Editing an antibody against a Knr4/Smi1-like protein

The starting design is an antibody Fv that sits across neighboring helices and loops of its target, a Knr4/Smi1-like domain-containing protein from Gimesia.

Target sequence: MSLPDKVVNALSDPAYHRQGNNIEAVLGHLDVTPSSEFTEFYSTYFGPFWSNSLGIELADIREDECNIGTLTEQCRSQYGFPERMLVLTQLSPGGTVHVLDTESDEVFVVDFEGGEDLLIKGELEPRWETFSDFLQDYF

Starting design: VH: QVQLVQSGAEVKKPGSSVKVSCKASGYTIKDSRLHWVRQAPGQGLEWIGYIFLEAGTAEYNQKFKDKATITADESTNTAYMELSSLRSEDTAVYYCARLAGENTYWGQGTLVTVSS VL: DIQMTQSPSTLSASVGDRVTITCSASSSQLFFHWYQQKPGKAPKLLIYTVSKLASGVPARFSGSGSGTEFTLTISSLQPDDFATYYCHQYYRGIYTFGQGTKVEVK

Folding the sequences together gives this model.
């Protein structure tokens, strides 16, 4: 239920805190029902965030031009990603994006050297079993 | 350390076929898409297609669907492209490539000349 | 139907000039790259994902763009920069190169 202490401590600066928790419209538009941990995280905090340990920028759910909403719609239309997937990051220097399966709560690293084929076929192995596990490595 | 080494130049008659090879080293060819790209003399780059062995997928530019067949042999770490029913306009340098953003690598190119 | 339109086809320039090459894509793209090619050689990656410099590429090269319009800029052309430049995209399994822009000495 609650977010890991590591995440709460890392995001203690009020500059990361979302006013209100009005993300339901974005989730409804994308037609997904992610975990309570995902919903709590983006209702409480807004990004983007940076991870020194993973070397990636985690996007906000709705702020900025490149957010989870717009990245998800782009990957659905341009690369055939399954609709249950949320795209959490822009393309990394290594040619990957991080993807949340909202049905299983698993997080994947998807390369575009063929990894999207494996994701679509359900043959890609998750890197994290849950969004919470991902956040604990992220922060 | 990644290298893509292609077979040598070919001179062919119209109507014949040619098979160009591309041997990979420094990575396993099964693990990523392997592309073929051509460049006719004085012309730009044209993407032909790719094969991705791990997913069992391949894609072709519609222009080349009836011209090119891309295959690969995991045991020799080698990709192939066969061009059929050759015509003079198929005269070009043919490249194999890994087109993976920052991890992009090109073969040295294979000149195929089709002359009557 | 994937379309990429690159302009100009040929550009005459002098050392020190600011050079701008444009490419229009049929849709907004995550994977928009620029390649440089010199005669007799395979292409070389310059810019990946719109604006990121490939390793070893001089800072005088920059990429920008949004939506369907993308730009490669050389801030001060050097002798080594006379070459042909290609834009490149990936969309749903299809890879497309622009027609190319040859940058030649004036």

Numbering runs sequentially along each chain, without an antibody numbering scheme. All structures and binding effects here are computed rather than measured.

The heavy chain faces an acidic patch. Heavy-chain R33 forms salt bridges with target E116 and D117, heavy-chain R98 pairs with target E113, and heavy-chain F52 lies against target G114 and L118. The light chain covers target Q78 and a more hydrophobic surface made of Y79, L91 and F112. Each round edits the baseline, the best design so far.

Round 1 makes heavy-chain edits F to S at position 52 and A to N at 100, and light-chain edits L to G at 30 and Y to R at 48. In order, the old residues touch target G114 and L118; E113; Q74 and Y79; and P93. Incorporating these edits is predicted to reduce affinity sharply. No reliable pose emerges, though lost hydrophobic surface is a plausible cause.

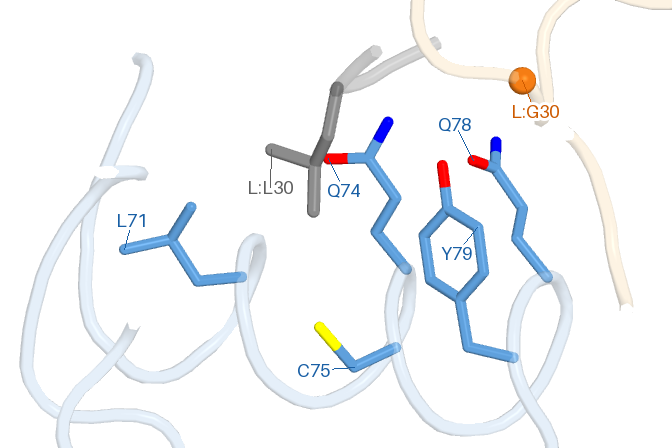
Light-chain L to G at 30 is overlaid on the baseline pose near target Q74 and Y79, with the old residue gray, the new orange and the target blue. The close-ups each come from a single predicted structure, whose polar contacts are dashed; the text follows the consensus of the predictions, so the two can differ.

Round 2 changes heavy-chain F to W at position 52, with light-chain L to I at 30, Y to L at 48 and Y to P at 91. The originals rest on target G114 and L118; Q74 and Y79; P93; and Q78. Judged against the baseline, the set confers greatly diminished predicted binding. Its placement is uncertain. Proline may distort the loop, but no edit can be singled out.

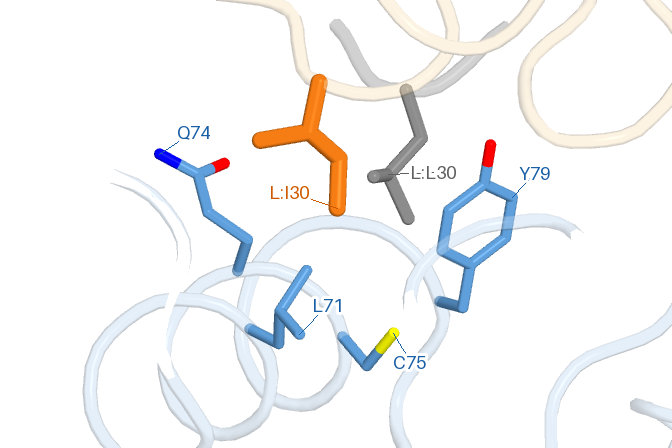
Light-chain L to I at 30 is shown beside target Q74 and Y79.

Round 3 tries heavy-chain F to N at position 52 and R to Y at 98, plus light-chain S to H at 28 and Y to V at 91. The old heavy-chain pair contacts target G114, L118 and E113, and the light-chain pair target Q78. Given these edits, the model expects much weaker binding. It offers no dependable pose, but removing the salt bridge to target E113 may contribute.

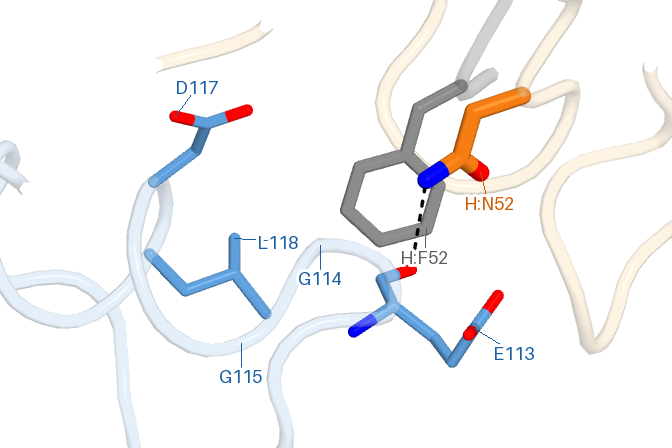
Heavy-chain F to N at 52 appears with target G114, D117 and L118.

Round 4 changes heavy-chain E to W at position 102, where the glutamate only grazes target P93. The binder bearing this edit performs about like the baseline in the prediction. Tryptophan hydrogen-bonds to the backbone of target P93 and lies against P93, G94 and G95. The contacts do not explain why this brings no benefit, and the starting design remains the baseline.

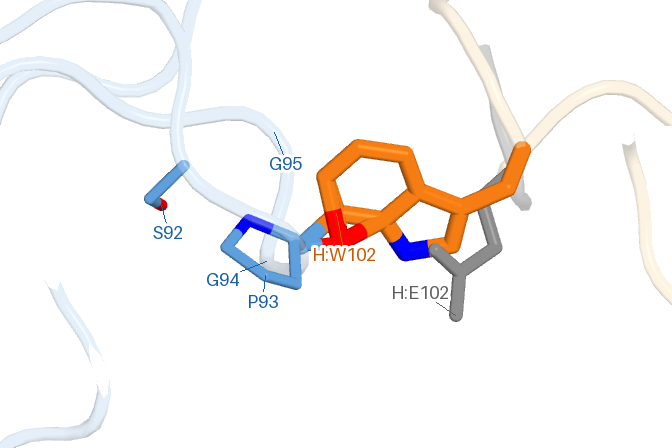
Heavy-chain E to W at 102 is shown with target P93, G94 and G95.

Round 5 combines heavy-chain F to T at position 52 and E to L at 102 with light-chain R to Q at 92. The phenylalanine covers target G114 and L118, the glutamate brushes P93, and the arginine hydrogen-bonds to the backbone of S77 and Q78. The call for this set is that predicted binding is far down. With no trustworthy pose, the cause stays open.

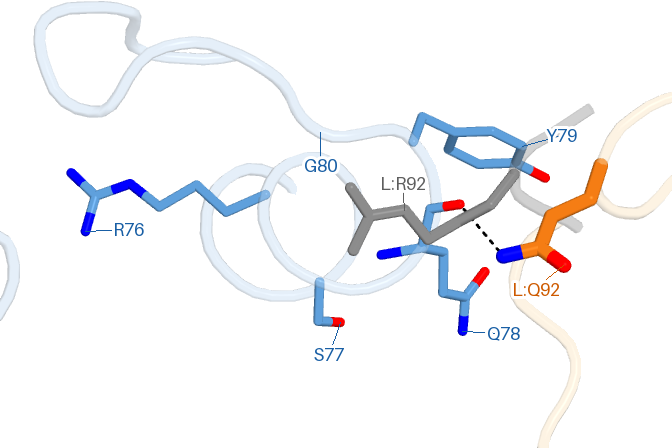
Light-chain R to Q at 92 appears near target S77 and Q78.

Round 6 changes light-chain Y to Q at position 90. The tyrosine presses against target Y79, F112 and E116, hydrogen-bonding to E116 and, through the backbone, to Y79. According to the prediction, the variant binds better than the baseline, and it carries forward.

Glutamine keeps the bond to target E116 and the packing against Y79, while the backbone bond moves to Q78. Light-chain Q29 and L30 gain hydrogen bonds to target Q78, and light-chain R92 gains one to the backbone of target R76 while losing its packing on Q78. A slimmer polar side chain probably lets these loops settle against the helix.

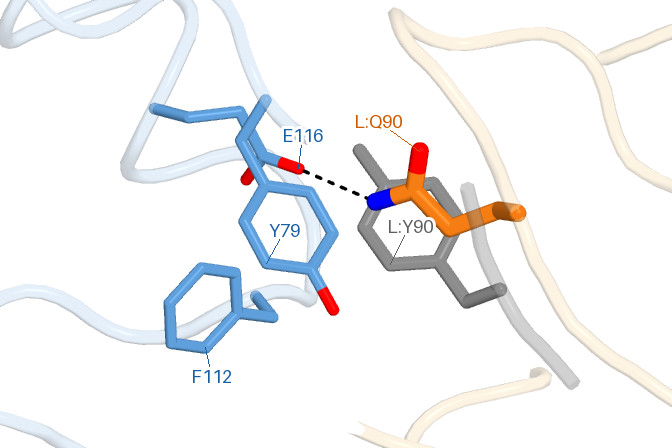
Light-chain Y to Q at 90 is shown among target Y79, F112 and E116.

Round 7 changes heavy-chain R to E at position 33. The arginine forms salt bridges with target E116 and D117 and shares a backbone hydrogen bond with E113. Incorporating this edit is expected to reduce affinity greatly. No convincing pose remains, and the likely reason is that an acid now faces an acidic patch, turning attraction into repulsion.

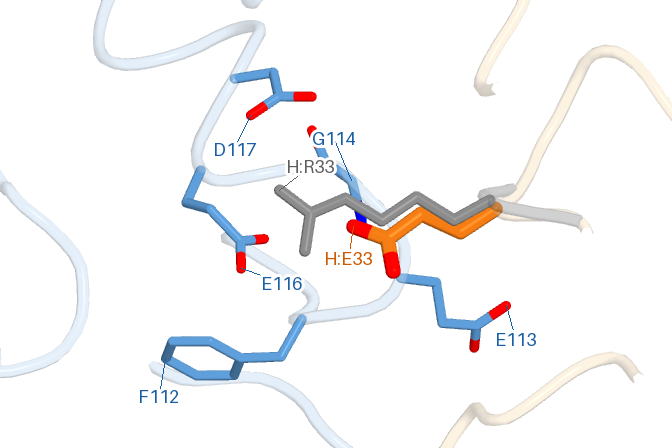
Heavy-chain R to E at 33 is overlaid on the baseline pose near target E113, E116 and D117.

Round 8 edits the light chain: F to Y at position 31, T to A at 49 and Y to D at 95. The phenylalanine nestles against target Y79, L91 and F112, the threonine meets L91, and the tyrosine skims F112. Judged against the baseline, predicted binding is greatly diminished. The pose is unresolved, but added polarity may suit this hydrophobic surface poorly.

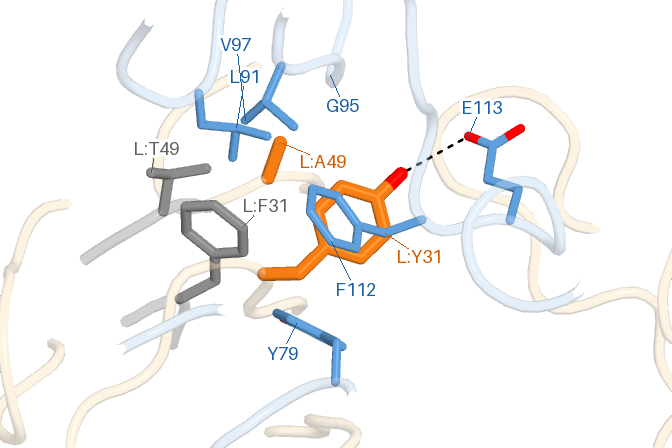
Light-chain F to Y at 31 and T to A at 49 appear with target Y79, L91 and F112.

Round 9 makes heavy-chain Y to R at position 50 and F to M at 52, with light-chain F to K at 31 and Y to T at 48. The tyrosines graze target D117 and P93, respectively. The heavy-chain phenylalanine covers target G114, D117 and L118, and the light-chain one Y79, L91 and F112. Given these edits, the model expects far poorer binding. It cannot place the variant reliably, perhaps partly because lysine is costly to bury among hydrophobic residues.

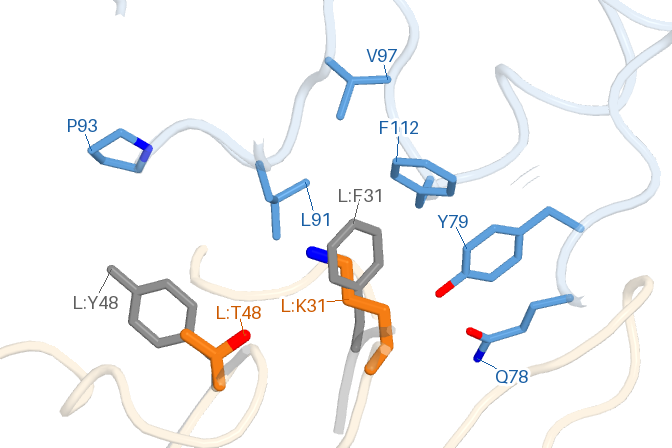
Light-chain F to K at 31 and Y to T at 48 are overlaid on the baseline pose near target L91, P93 and F112.

Round 10 tries heavy-chain F to N at position 52 and A to V at 55, plus light-chain R to T at 92. The old heavy-chain pair touches target G114, D117, L118 and K121, while the arginine bonds to the target backbone from R76 to Q78. The binder bearing these edits falls far below the baseline in predicted binding. No clear pose is available to separate their effects.

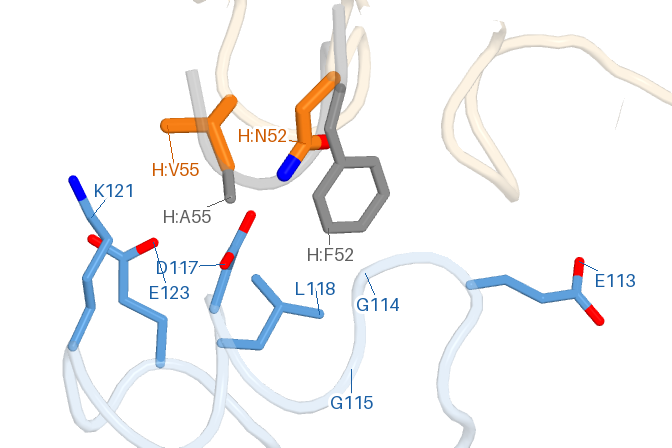
Heavy-chain A to V at 55 and F to N at 52 are overlaid on the baseline pose near target L118 and K121.

Round 11 changes heavy-chain R to K at position 33, with light-chain L to M at 30 and R to G at 92. The old residues engage the target's acidic patch; Q74 and Q78; and the backbone from R76 to Q78. According to the prediction, this variant binds better, and all three edits join the baseline.

Lysine keeps the backbone bond to target E113 and the salt bridge to E116. It loses the bridge to target D117, which gains a hydrogen bond from heavy-chain Y50. Methionine reaches target L91 and F112, glycine gives up the arginine's bonds, and light-chain T49 picks up target P93. Retained charge and wider hydrophobic contact may outweigh the losses, though no edit is tested alone.

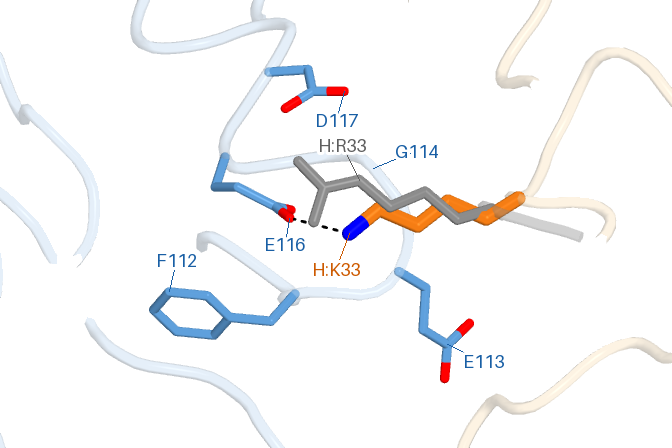
Heavy-chain R to K at 33 is shown with target E113, E116 and D117.

Round 12 makes heavy-chain Y to L at position 50, with light-chain F to M at 31 and Y to L at 48. The originals respectively hydrogen-bond to target D117, rest on L91 and F112, and brush P93. Here the call is that predicted binding is steeply down. The light-chain replacements keep similar contacts, but heavy-chain L50 has no stable partner. Heavy-chain T57 loses its bond to target D117, and heavy-chain K33 its backbone bond to target E113, suggesting a looser hold on the acidic patch despite new bonds elsewhere.

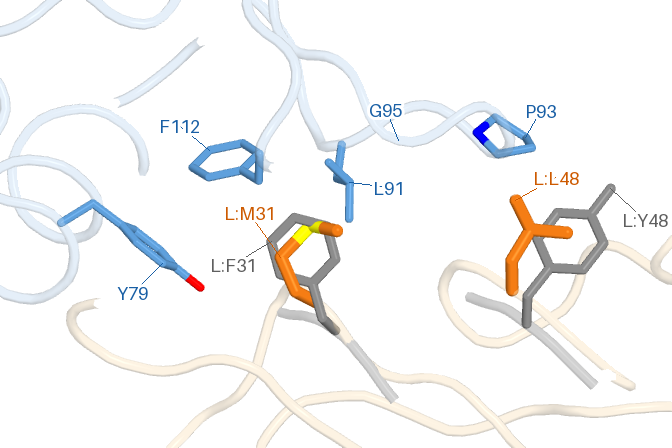
Light-chain F to M at 31 and Y to L at 48 appear with target L91, P93 and F112.

Round 13 changes light-chain F to Y at position 31, G to L at 92 and G to W at 93. The phenylalanine lies on target L91 and F112, while the glycines make only glancing contact around Q78 and Y79. Incorporating these edits is predicted to cut affinity sharply. Tyrosine gains a backbone bond to target Y79 but leaves L91, leucine meets Q78 and Y79, and tryptophan reaches G80, I120 and D117. Light-chain T49 loses target P93. Added bulk may shift the fit, but the contacts do not clearly explain the drop.

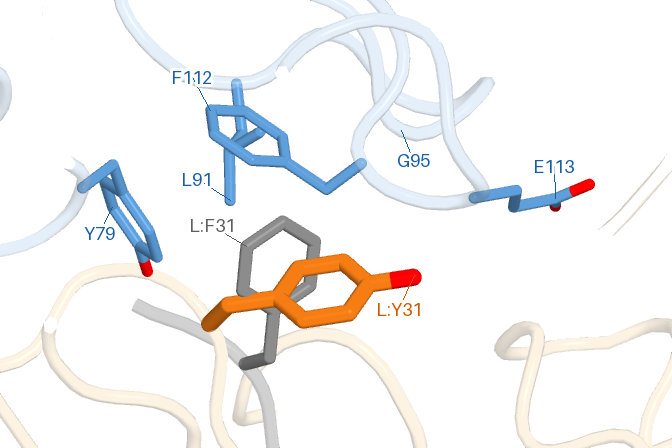
Light-chain F to Y at 31 is shown among target Y79, L91 and F112.

Round 14 tries heavy-chain Y to G at position 50 and T to M at 57, plus light-chain Y to L at 91 and G to L at 92. Both heavy-chain originals hydrogen-bond to target D117. The light-chain tyrosine rests on target Q78, and the glycine skims Q78 and Y79. Judged against the baseline, the set confers much weaker modelled binding. Both leucines meet target Q78, but heavy-chain G50 loses steady contact and M57 merely leans on target D117. Leaving that aspartate without these hydrogen bonds may be costly, even with a new salt bridge from heavy-chain K33.

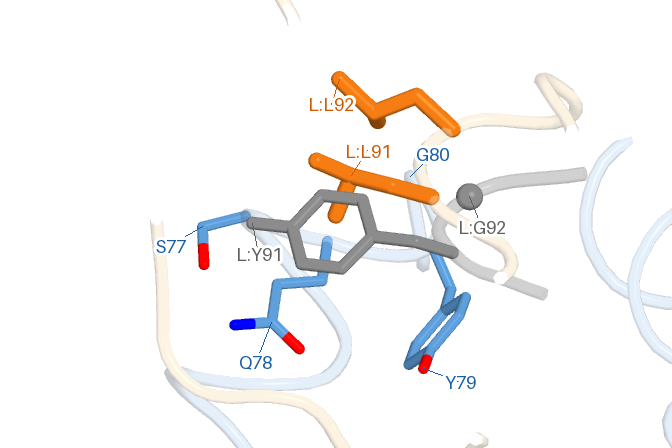
Light-chain Y to L at 91 and G to L at 92 appear beside target Q78 and Y79.

Round 15 makes heavy-chain F to Y at position 52 and A to G at 100, with light-chain F to L at 31 and G to R at 92. The old residues touch target G114, D117 and L118; E113; L91 and F112; and, faintly, Q78 and Y79. Given these edits, the model expects improved binding, and all four carry forward.

Tyrosine preserves the ring's packing. Glycine eases away from target E113 as heavy-chain N103 bonds to it, and heavy-chain K33 regains the bridge to target D117. Leucine adds target Y79 while keeping L91 and F112, and arginine restores the bonds to the target backbone from R76 to Q78. Together these gains plausibly outweigh losses such as light-chain T49's hold on target P93.

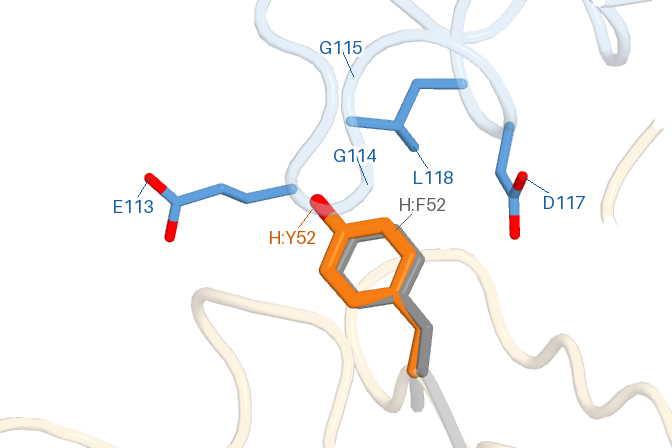
Heavy-chain F to Y at 52 is shown with target G114, D117 and L118.

This is the best design overall, with a confidently modelled interface and far better predicted binding than the start. It differs by heavy-chain K33, Y52 and G100 and light-chain M30, L31 and Q90.

Final design: VH: QVQLVQSGAEVKKPGSSVKVSCKASGYTIKDSKLHWVRQAPGQGLEWIGYIYLEAGTAEYNQKFKDKATITADESTNTAYMELSSLRSEDTAVYYCARLGGENTYWGQGTLVTVSS VL: DIQMTQSPSTLSASVGDRVTITCSASSSQMLFHWYQQKPGKAPKLLIYTVSKLASGVPARFSGSGSGTEFTLTISSLQPDDFATYYCHQQYRGIYTFGQGTKVEVK

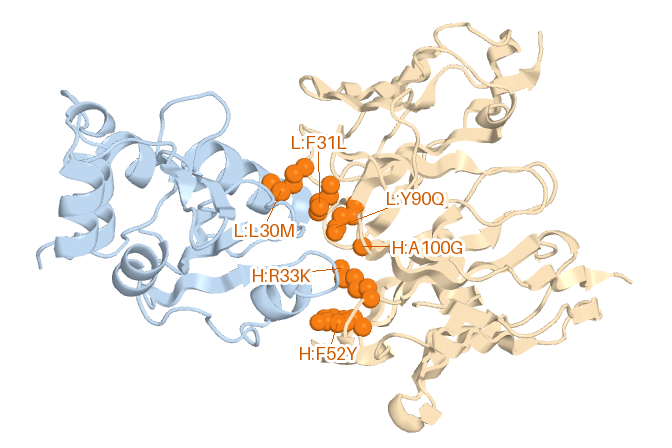
The whole final complex shows the target in pale blue, the binder in pale orange and the side chains changed from the start as orange spheres.

Against target E113, E116 and D117, the predictions favor positive side chains at heavy-chain 33 and 98, supported by hydrogen-bonding ones at heavy-chain 50, 57 and 103. Heavy-chain 52 is F or Y in every favored design, lying over target G114 and L118, although it is never edited alone.

On the light chain, they favor hydrophobic residues at 30 and 31 against target Y79, L91 and F112, and glutamine over tyrosine at light-chain 90, the only gain traced to a single edit. Arginine at light-chain 92 suits the target backbone around S77, though one improved design does without it.

The clearest thing to avoid is an acid at heavy-chain 33. Less directly, the predictions for combined edits argue against stripping hydrogen-bond partners from target D117 or putting polar groups at light-chain 31. Extra contact from a bulky side chain is not enough to improve predicted binding.